Researcher: The surface in question belongs to ribosome-binding factor A from Bacteroidota, perhaps one domain of it. A 63-residue minibinder covers an arginine-rich stretch of strand and a neighbouring helix that mixes acids with greasy side chains. These are the starting sequences.
Target: MDASRLDRLERQVQKDLAEIFREIAQNQFRGIVFTVTRVRISPDLSIGRVNISLFPVKDKALVLDWIKEHGSLIKDRLVRKMKGSLRKVPDFYFYLDESVDAEAEIDRILKEGGDSPIK
Starting binder: SPENEETIARLESYLQIFRNKYEEMREEAAATDDPVFKEFFEEEAERAERSIGRTKLLIRRYQ

Modelled complex:
């Protein structure tokens, strides 16, 4: 699959996974906000990596372990949401990424402090 | 100042987040045989490394 089509696929999967995780939060993890921060899919469509941010939660490993244990359920829901637009459904692997929000805060603090030290 | 001390404390917490991500991504890159995921983990490690550097510079500005 070419890079342009792969990028569009990754964005669509990110959107659909965000909806699925919103439903999971409502049913299993009330009060936790799930954010899908990045999706990367291999060009042959065999493997997908999914970055997730969780807030607020004390035991993030517990939530991540639940997600990993229910990977087949999440994959099945994704297939239904995409309505067969995938010719092959990747095996998805999930991991935590707390850095995106922290990066945004660094950027905000740089702007409050005046001139940027990095060009 | 109390305001600077509060800002430094926040920046130090972010620095730890970036350091943890850097180490985790380096470990994942070393552990995988898949060149696509190796590149993915290396890219994420490089992003974290840049954020470590930026955060350290900011901390010095508030000290």
């Amino acid at each position: 699959m070419d890079a342009s089509r792969l990028d569009r696929l990754e964005r669509q999967v990110q959107k659909d996974l965000a909806e699925i995780f919103r439903e999971i939060a409502q049913n299993q993890f009330r009060g936790i906000v799930f954010t899908v921060t990045r999706v990367r899919i291999s060009p042959d469509l065999s493997i997908g990596r999914v970055n997730i941010s969780l807030f607020p939660v004390k035991d993030k490993a517990l939530v991540l372990d639940w997600i990993k244990e229910h990977g087949s359920l999440i994959k099945d829901r994704l297939v239904r949401k995409m309505k067969g637009s995938l010719r092959k459904v990747p095996d998805f692997y999930f991991y935590l990424d707390e850095s995106v929000d922290a990066e945004a805060e660094i950027d905000r603090i740089l702007k409050e402090g005046g001139d940027s030290p990095i060009k | 100042s109390p305001e600077n001390e509060e800002t430094i404390a926040r920046l130090e917490s972010y620095l730890q987040i970036f350091r943890n991500k850097y180490e985790e991504m380096r470990e994942e890159a070393a552990a995988t045989d898949d060149p696509v995921f190796k590149e993915f983990f290396e890219e994420e490690a490089e992003r974290a490394e840049r954020s470590i550097g930026r955060t350290k510079l900011l901390i010095r500005r508030y000290q």
How does the binder sit there?

Modeller: With two long helices. On helix 1, Y14, I17 and F18 lie along the target helix around A102 and I106, and K21 pairs with target D97. On helix 2, F37, F40 and F41 cover the strands near target R38, R40 and R49. E43 and E44 form salt bridges with target R38, R47 with target E103, and R54 with target D107. Stronger or weaker binding here means only what scoring of modelled interfaces predicts. Structures and outcomes alike are computed, not measured, and whether any design binds is unknown.

Researcher: Take the mutant F41Y + E42Q, two neighbours on helix 2. What do they do?

Modeller: F41 rests against target R49, and E42 has no steady target contact. The mutant is predicted to stabilize the complex, so both mutations carry forward into the reference. Y41 now hydrogen-bonds to target R49, while Q42 still makes no steady contact. Tyrosine's hydroxyl probably suits an arginine better than a bare ring does, though the two mutations aren't separated.

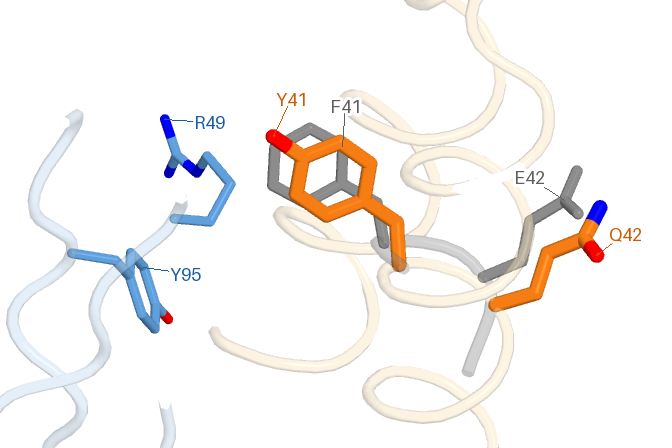
F41Y + E42Q beside target R49 and Y95, with the old side chains gray, the new ones orange and the target's residues blue. In every panel, a dashed line is a polar contact in that particular model; the text goes by what most predictions agree on, which may be fewer bonds.

Researcher: What about E3M + F37W + F40H, with position 3 on helix 1 and the others on helix 2?

Modeller: E3 touches nothing steadily. F37 covers target R40, S42, I47 and R49, and F40 lies on target R38 and R40. This mutant shows a predicted loss, and the reference stays. The pose shifts: M3 meets target K119, W37 moves to target E10, R11 and Q14 with a hydrogen bond to the backbone of D7, and H40 only grazes target T37. Histidine is more polar than phenylalanine and may give up packing, but the loss belongs to all three mutations together.

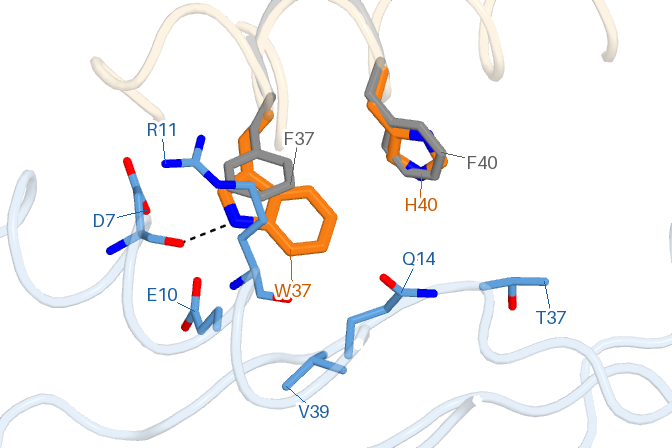
F37W + F40H near target D7, E10, R11, Q14, T37 and V39, with the old binder laid onto the new pose.

Researcher: And L11M + I17V + F37V?

Modeller: On helix 1, L11 lightly brushes target I106 and I109, and I17 sits on target E98 and S99. F37 has the strand contacts already described. The mutant is predicted to destabilize the complex badly, so the reference is unchanged. M11 makes firmer contact with both isoleucines and V17 keeps its neighbours, but V37 reaches nothing steadily and the pose shifts. Valine is probably too small to replace the ring at 37, although the mutations aren't tested apart.

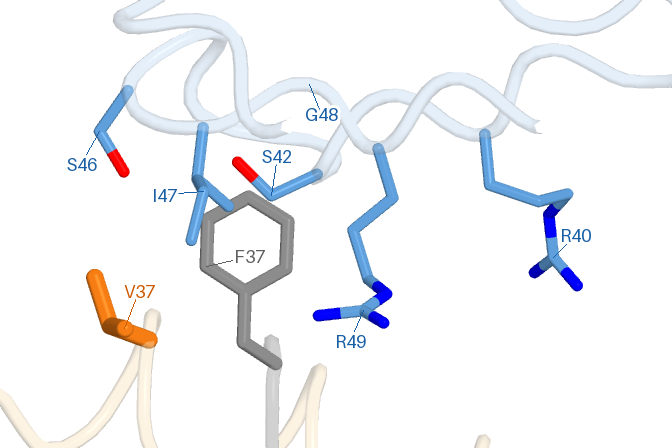
F37V with target R40, S42, S46, I47, G48 and R49.

Researcher: Now the charged residues: R10L on helix 1, with E43R + R47L on helix 2.

Modeller: R10 has no steady contact in the reference. E43 pairs with target R38, and R47 both pairs with and lies against target E103. Here the predicted loss is large, and nothing carries forward. L10 and R43 are without steady contacts, and L47 merely skims E103. Binder S51 and R54 pick up E103 as the pose shifts. The likely cost is charge pairing: neither an arginine facing R38 nor a leucine near E103 can replace what was there.

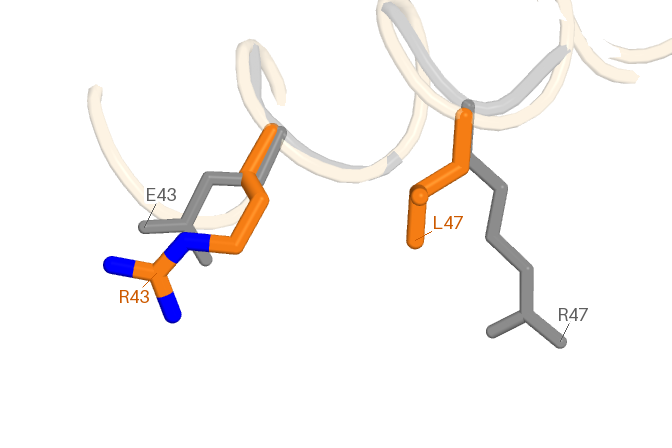
E43R + R47L, with the old binder laid onto the new pose and no target residue close enough to be drawn.

Researcher: How does I17V + F18H fare on helix 1?

Modeller: I17 touches target E98 and S99, while F18 fills in against target S99, A102, E103 and I106. The double mutant ranks far lower by prediction, leaving the reference as it is. V17 contacts E98 and A102. H18 keeps S99 and E103 and adds a hydrogen bond to E103, but loses A102 and I106. One polar contact probably doesn't repay the lost greasy packing, with the caveat that V17 may contribute too.

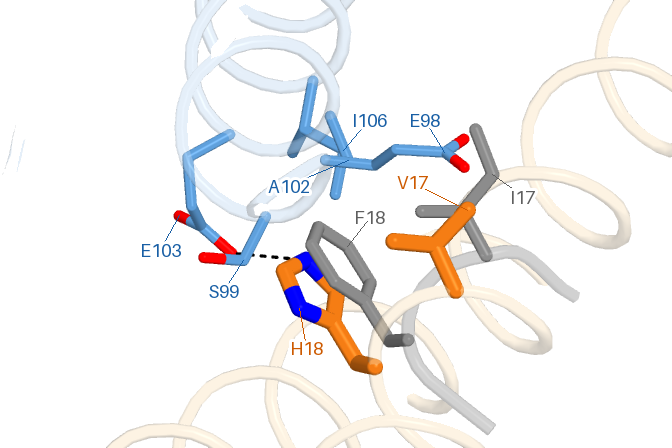
I17V + F18H with target E98, S99, A102, E103 and I106.

Researcher: Next is Y14N + R47K + Y62M, which touches both helices.

Modeller: Y14 on helix 1 lies against target A102, E105 and I106. On helix 2, R47 holds target E103, and Y62 has a faint contact with target I109. A large predicted loss follows, and the reference stands. N14 keeps only A102, K47 leaves E103 and ends up near the like-charged R38, and M62 touches nothing steadily. Asparagine has no ring to cover I106, which may be part of the cost. The share of each mutation is unknown.

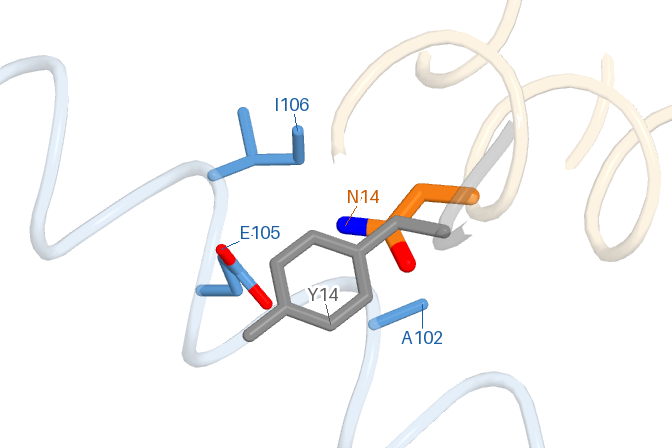
Y14N with target A102, E105 and I106.

Researcher: What does F40Y do by itself?

Modeller: F40, on helix 2, covers target R38 and R40. Adding the hydroxyl is predicted to destabilize the complex strongly, so F40 remains in the reference. The pose shifts and Y40 lands against target F55, while K21, E24 and M25 on helix 1 each lose a contact. The added polarity may be unwelcome here, but the contacts don't explain why so small a change costs so much.

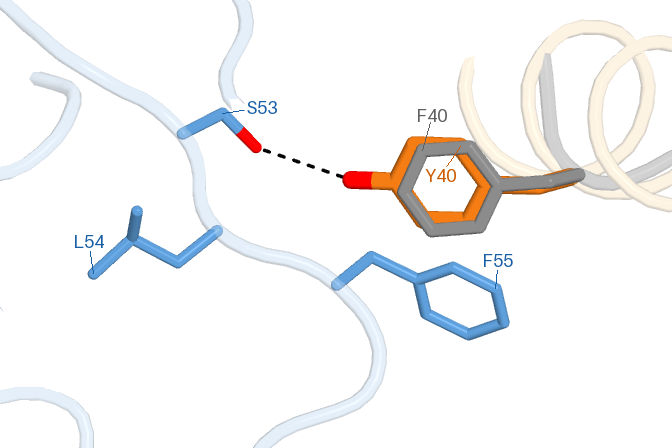
F40Y with target S53, L54 and F55, and the old binder laid onto the new pose.

Researcher: And E28D + S51N + L57F, one on helix 1 and two on helix 2?

Modeller: E28 and L57 have no steady target contact, and S51 just reaches target E103. The triple mutant ranks higher by prediction and becomes the reference, with all three mutations kept. In a shifted pose, D28 forms salt bridges with target R38 and R40, and N51 hydrogen-bonds to E103. F57 is still without a steady contact. An acid facing two arginines is a sensible source of the gain, but the mutations come as a set.

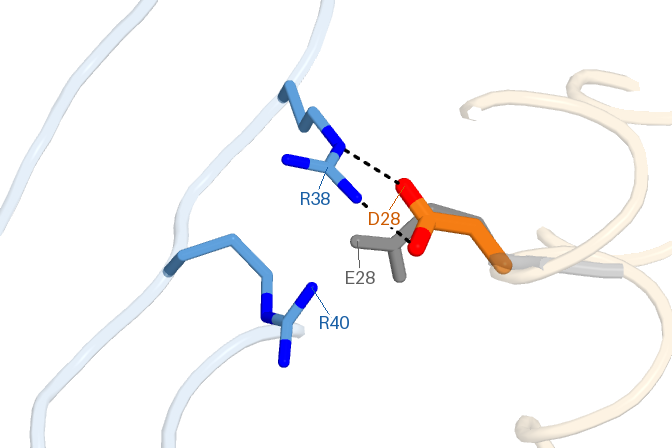
E28D with target R38 and R40, and the old binder laid onto the new pose.

Researcher: From that reference, what about K21Q on helix 1 with Y41L + T55I on helix 2?

Modeller: K21 pairs with target D97 and hydrogen-bonds to target S99. Y41 now hydrogen-bonds to target R11 and Q14, and T55 lies on target I106. The mutant shows a severe predicted loss, so the reference holds. Q21 has only weak contact with L96 and S99, L41 skims Y95, and I55 stays on I106. The pose shifts as well. Glutamine has no charge to offer D97 and leucine can't hydrogen-bond through its side chain, so either could contribute.

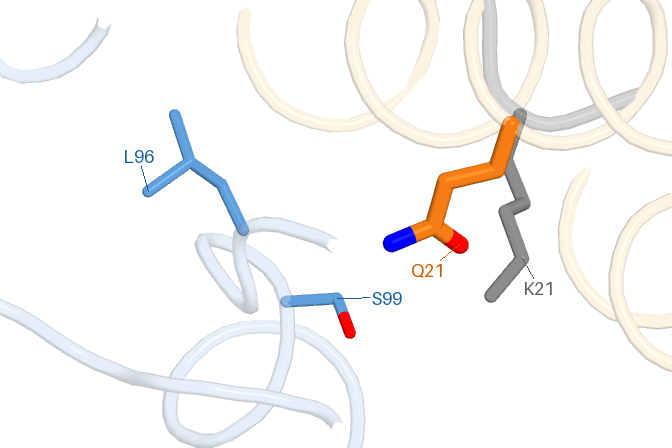
K21Q with target L96 and S99, and the old binder laid onto the new pose.

Researcher: Consider I17F + K21E on helix 1, plus R54Y on helix 2.

Modeller: I17 touches target E98, S99 and A102, and K21 has the contacts just given. R54 pairs with target E103 and D107 and lies along I106 and L110. The complex is predicted to be strongly destabilized, and the reference is retained. The model no longer places the binder reliably, so new contacts can't be read. K21E would turn an attraction to D97 into a repulsion, a plausible but unisolated cause.

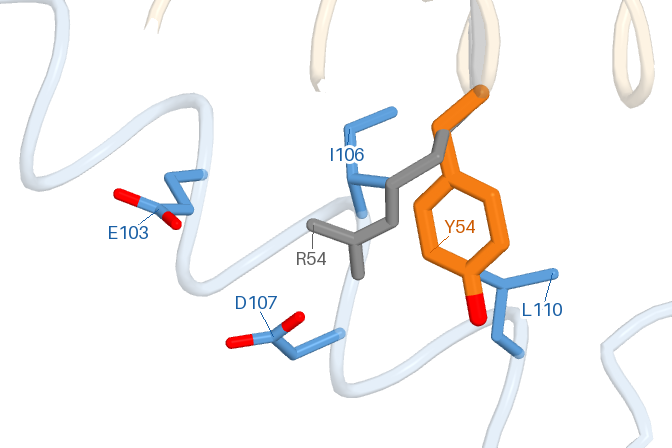
R54Y with target E103, I106, D107 and L110, laid onto the earlier design's pose.

Researcher: How about Y14F on helix 1, D34G in the loop and F40M on helix 2?

Modeller: Y14 has its usual place on target A102, E105 and I106. D34 pairs with target K15, and F40 now sits on target T35 and T37. The mutant ranks lower by prediction, a plain loss rather than a large one, and the reference stays. F14 keeps all its neighbours, G34 touches nothing steadily, and M40 only brushes Q14. Losing D34's charge pair and F40's ring contacts may both matter, and they can't be told apart here.

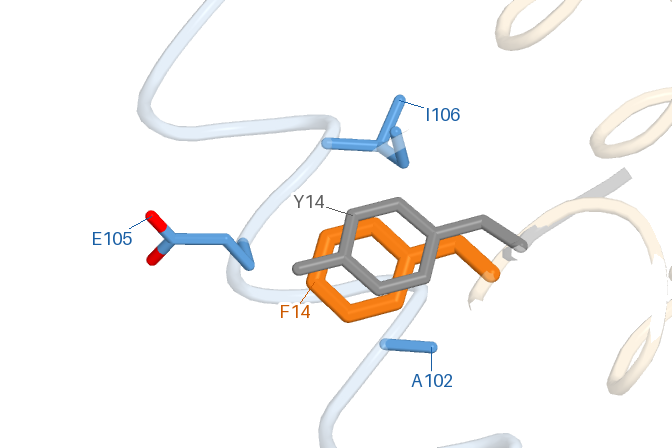
Y14F with target A102, E105 and I106.

Researcher: What if D28 alone changes, as D28Y?

Modeller: D28 forms salt bridges with target R38 and R40 from helix 1. Its replacement brings a predicted loss, so D28 stays. Y28 has only faint contact with R49 and Y95, the pose shifts, and I17 lets go of target A102. Tyrosine has no negative charge for the two arginines, which is the likeliest reason.

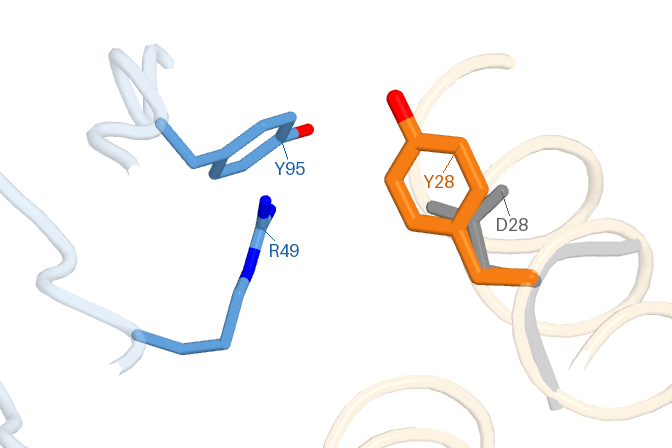
D28Y with target R49 and Y95, and the old binder laid onto the new pose.

Researcher: And R54K alone, on helix 2?

Modeller: R54 pairs with target E103 and D107 and lies along I106 and L110. Swapping one basic residue for the other is predicted to stabilize the complex, so K54 joins the reference. It keeps D107, I106 and L110 but gives up E103. Lysine evidently preserves the charge and the greasy contact, yet the contacts at this position don't explain why it ranks higher.

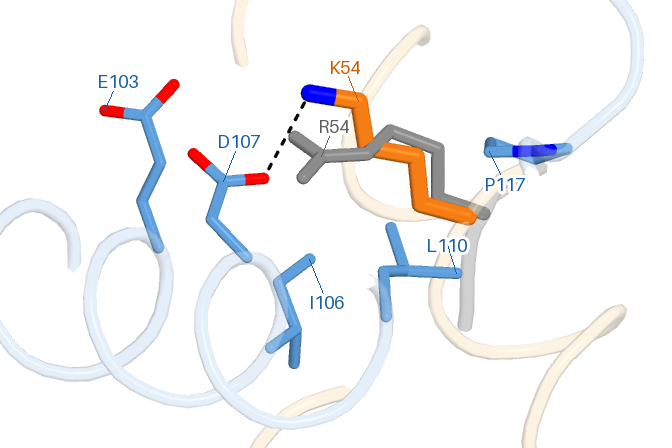
R54K with target E103, I106, D107, L110 and P117.

Researcher: What do two tryptophans do, E24W on helix 1 and F37W on helix 2?

Modeller: E24 pairs with target R38, and F37 now lies on target R11, Q14 and K15. The predicted loss is large, and the reference is unchanged. W24 still covers R38 but without the salt bridge, and W37 keeps Q14 and K15 while losing R11. The missing negative charge at 24 is a likely contributor, with F37W's part unresolved.

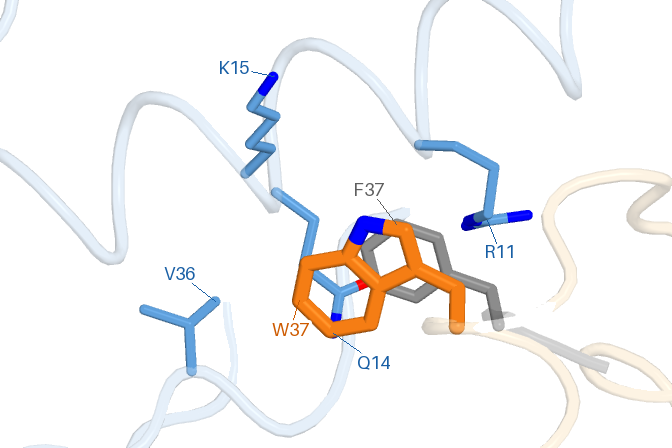
F37W with target R11, Q14, K15 and V36.

Researcher: Now F37L + Y41F + F57L, all on helix 2.

Modeller: F37 keeps the contacts just named, Y41 hydrogen-bonds to target R11 and Q14, and F57 now rests on target L110 and D115. By prediction this mutant ranks far lower, so none of it is adopted. The pose shifts, L37 moves to I47, and F41 and L57 have no steady contact. Phenylalanine can't make tyrosine's hydrogen bonds, and two rings are gone. The blame can't be divided.

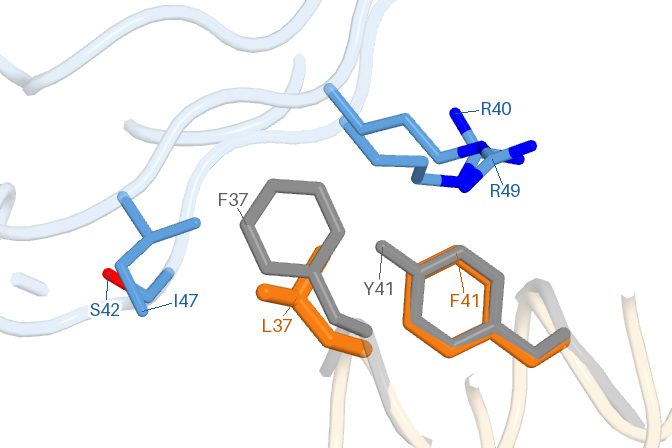
F37L + Y41F with target R40, S42, I47 and R49, and the old binder laid onto the new pose.

Researcher: And M25L on helix 1 with F57L on helix 2?

Modeller: M25 lies against target R38, and F57 against target L110 and D115. The pair is predicted to destabilize the complex heavily, and the reference remains. Neither L25 nor L57 makes a steady contact, and I17 loses A102. Leucine is smaller than phenylalanine and may not fill the space at 57, though M25L is a second suspect.

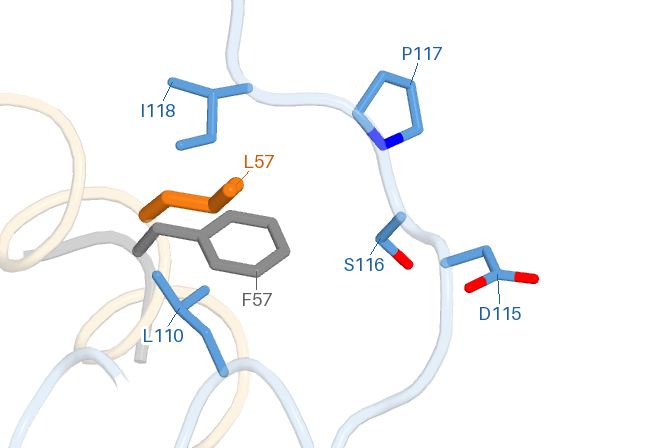
F57L with target L110, D115, S116, P117 and I118.

Researcher: Which design stands best overall?

Modeller: The reference that R54K completes. It carries E28D, F41Y, E42Q, S51N, R54K and L57F, and is predicted to rank far higher than the start.
Best design: SPENEETIARLESYLQIFRNKYEEMREDAAATDDPVFKEFYQEEAERAERNIGKTKFLIRRYQ

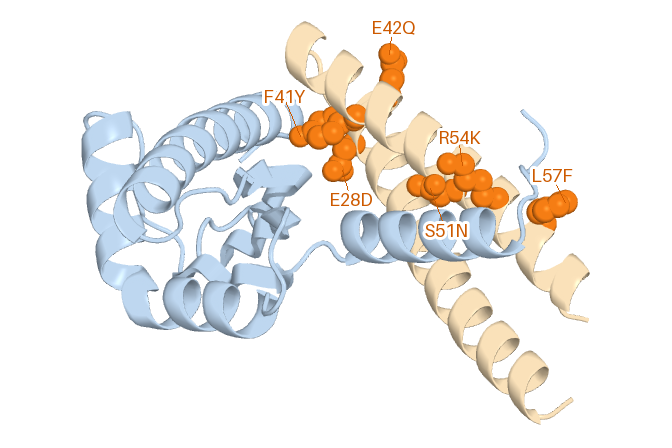
The whole final complex, target pale blue and binder pale orange, with the side chains that differ from the start as orange spheres.

Researcher: So what does this target want from a binder?

Modeller: The predictions favor acids opposite target R38 and R40, supplied by E24, E27 and D28. D28 has the clearest support, since D28Y loses on its own. Near target D97 they favor a base: K21Q and K21E both appear in losing mutants, though never alone. Position 54 wants a base that can also lie along I106 and L110, and lysine outranks arginine there in a direct comparison.

Along the target helix, Y14, I17, F18 and L58 supply greasy cover for A102, I106 and their neighbours. Changes at the first three all fall in company, so their separate weights are uncertain. On helix 2, F40 is best left as phenylalanine: F40Y alone costs a lot, and histidine and methionine sit in losing mutants. At 37, tryptophan, valine and leucine all appear in losses, which favors phenylalanine without proving it. Y41, able to hydrogen-bond to R11 and Q14, and F57, on L110 and D115, look useful on similar shared evidence, as does N51 beside E103.

What to avoid, then, is losing negative charge near the arginines, losing positive charge near D97, and shrinking or adding polarity to the rings that cover the surface.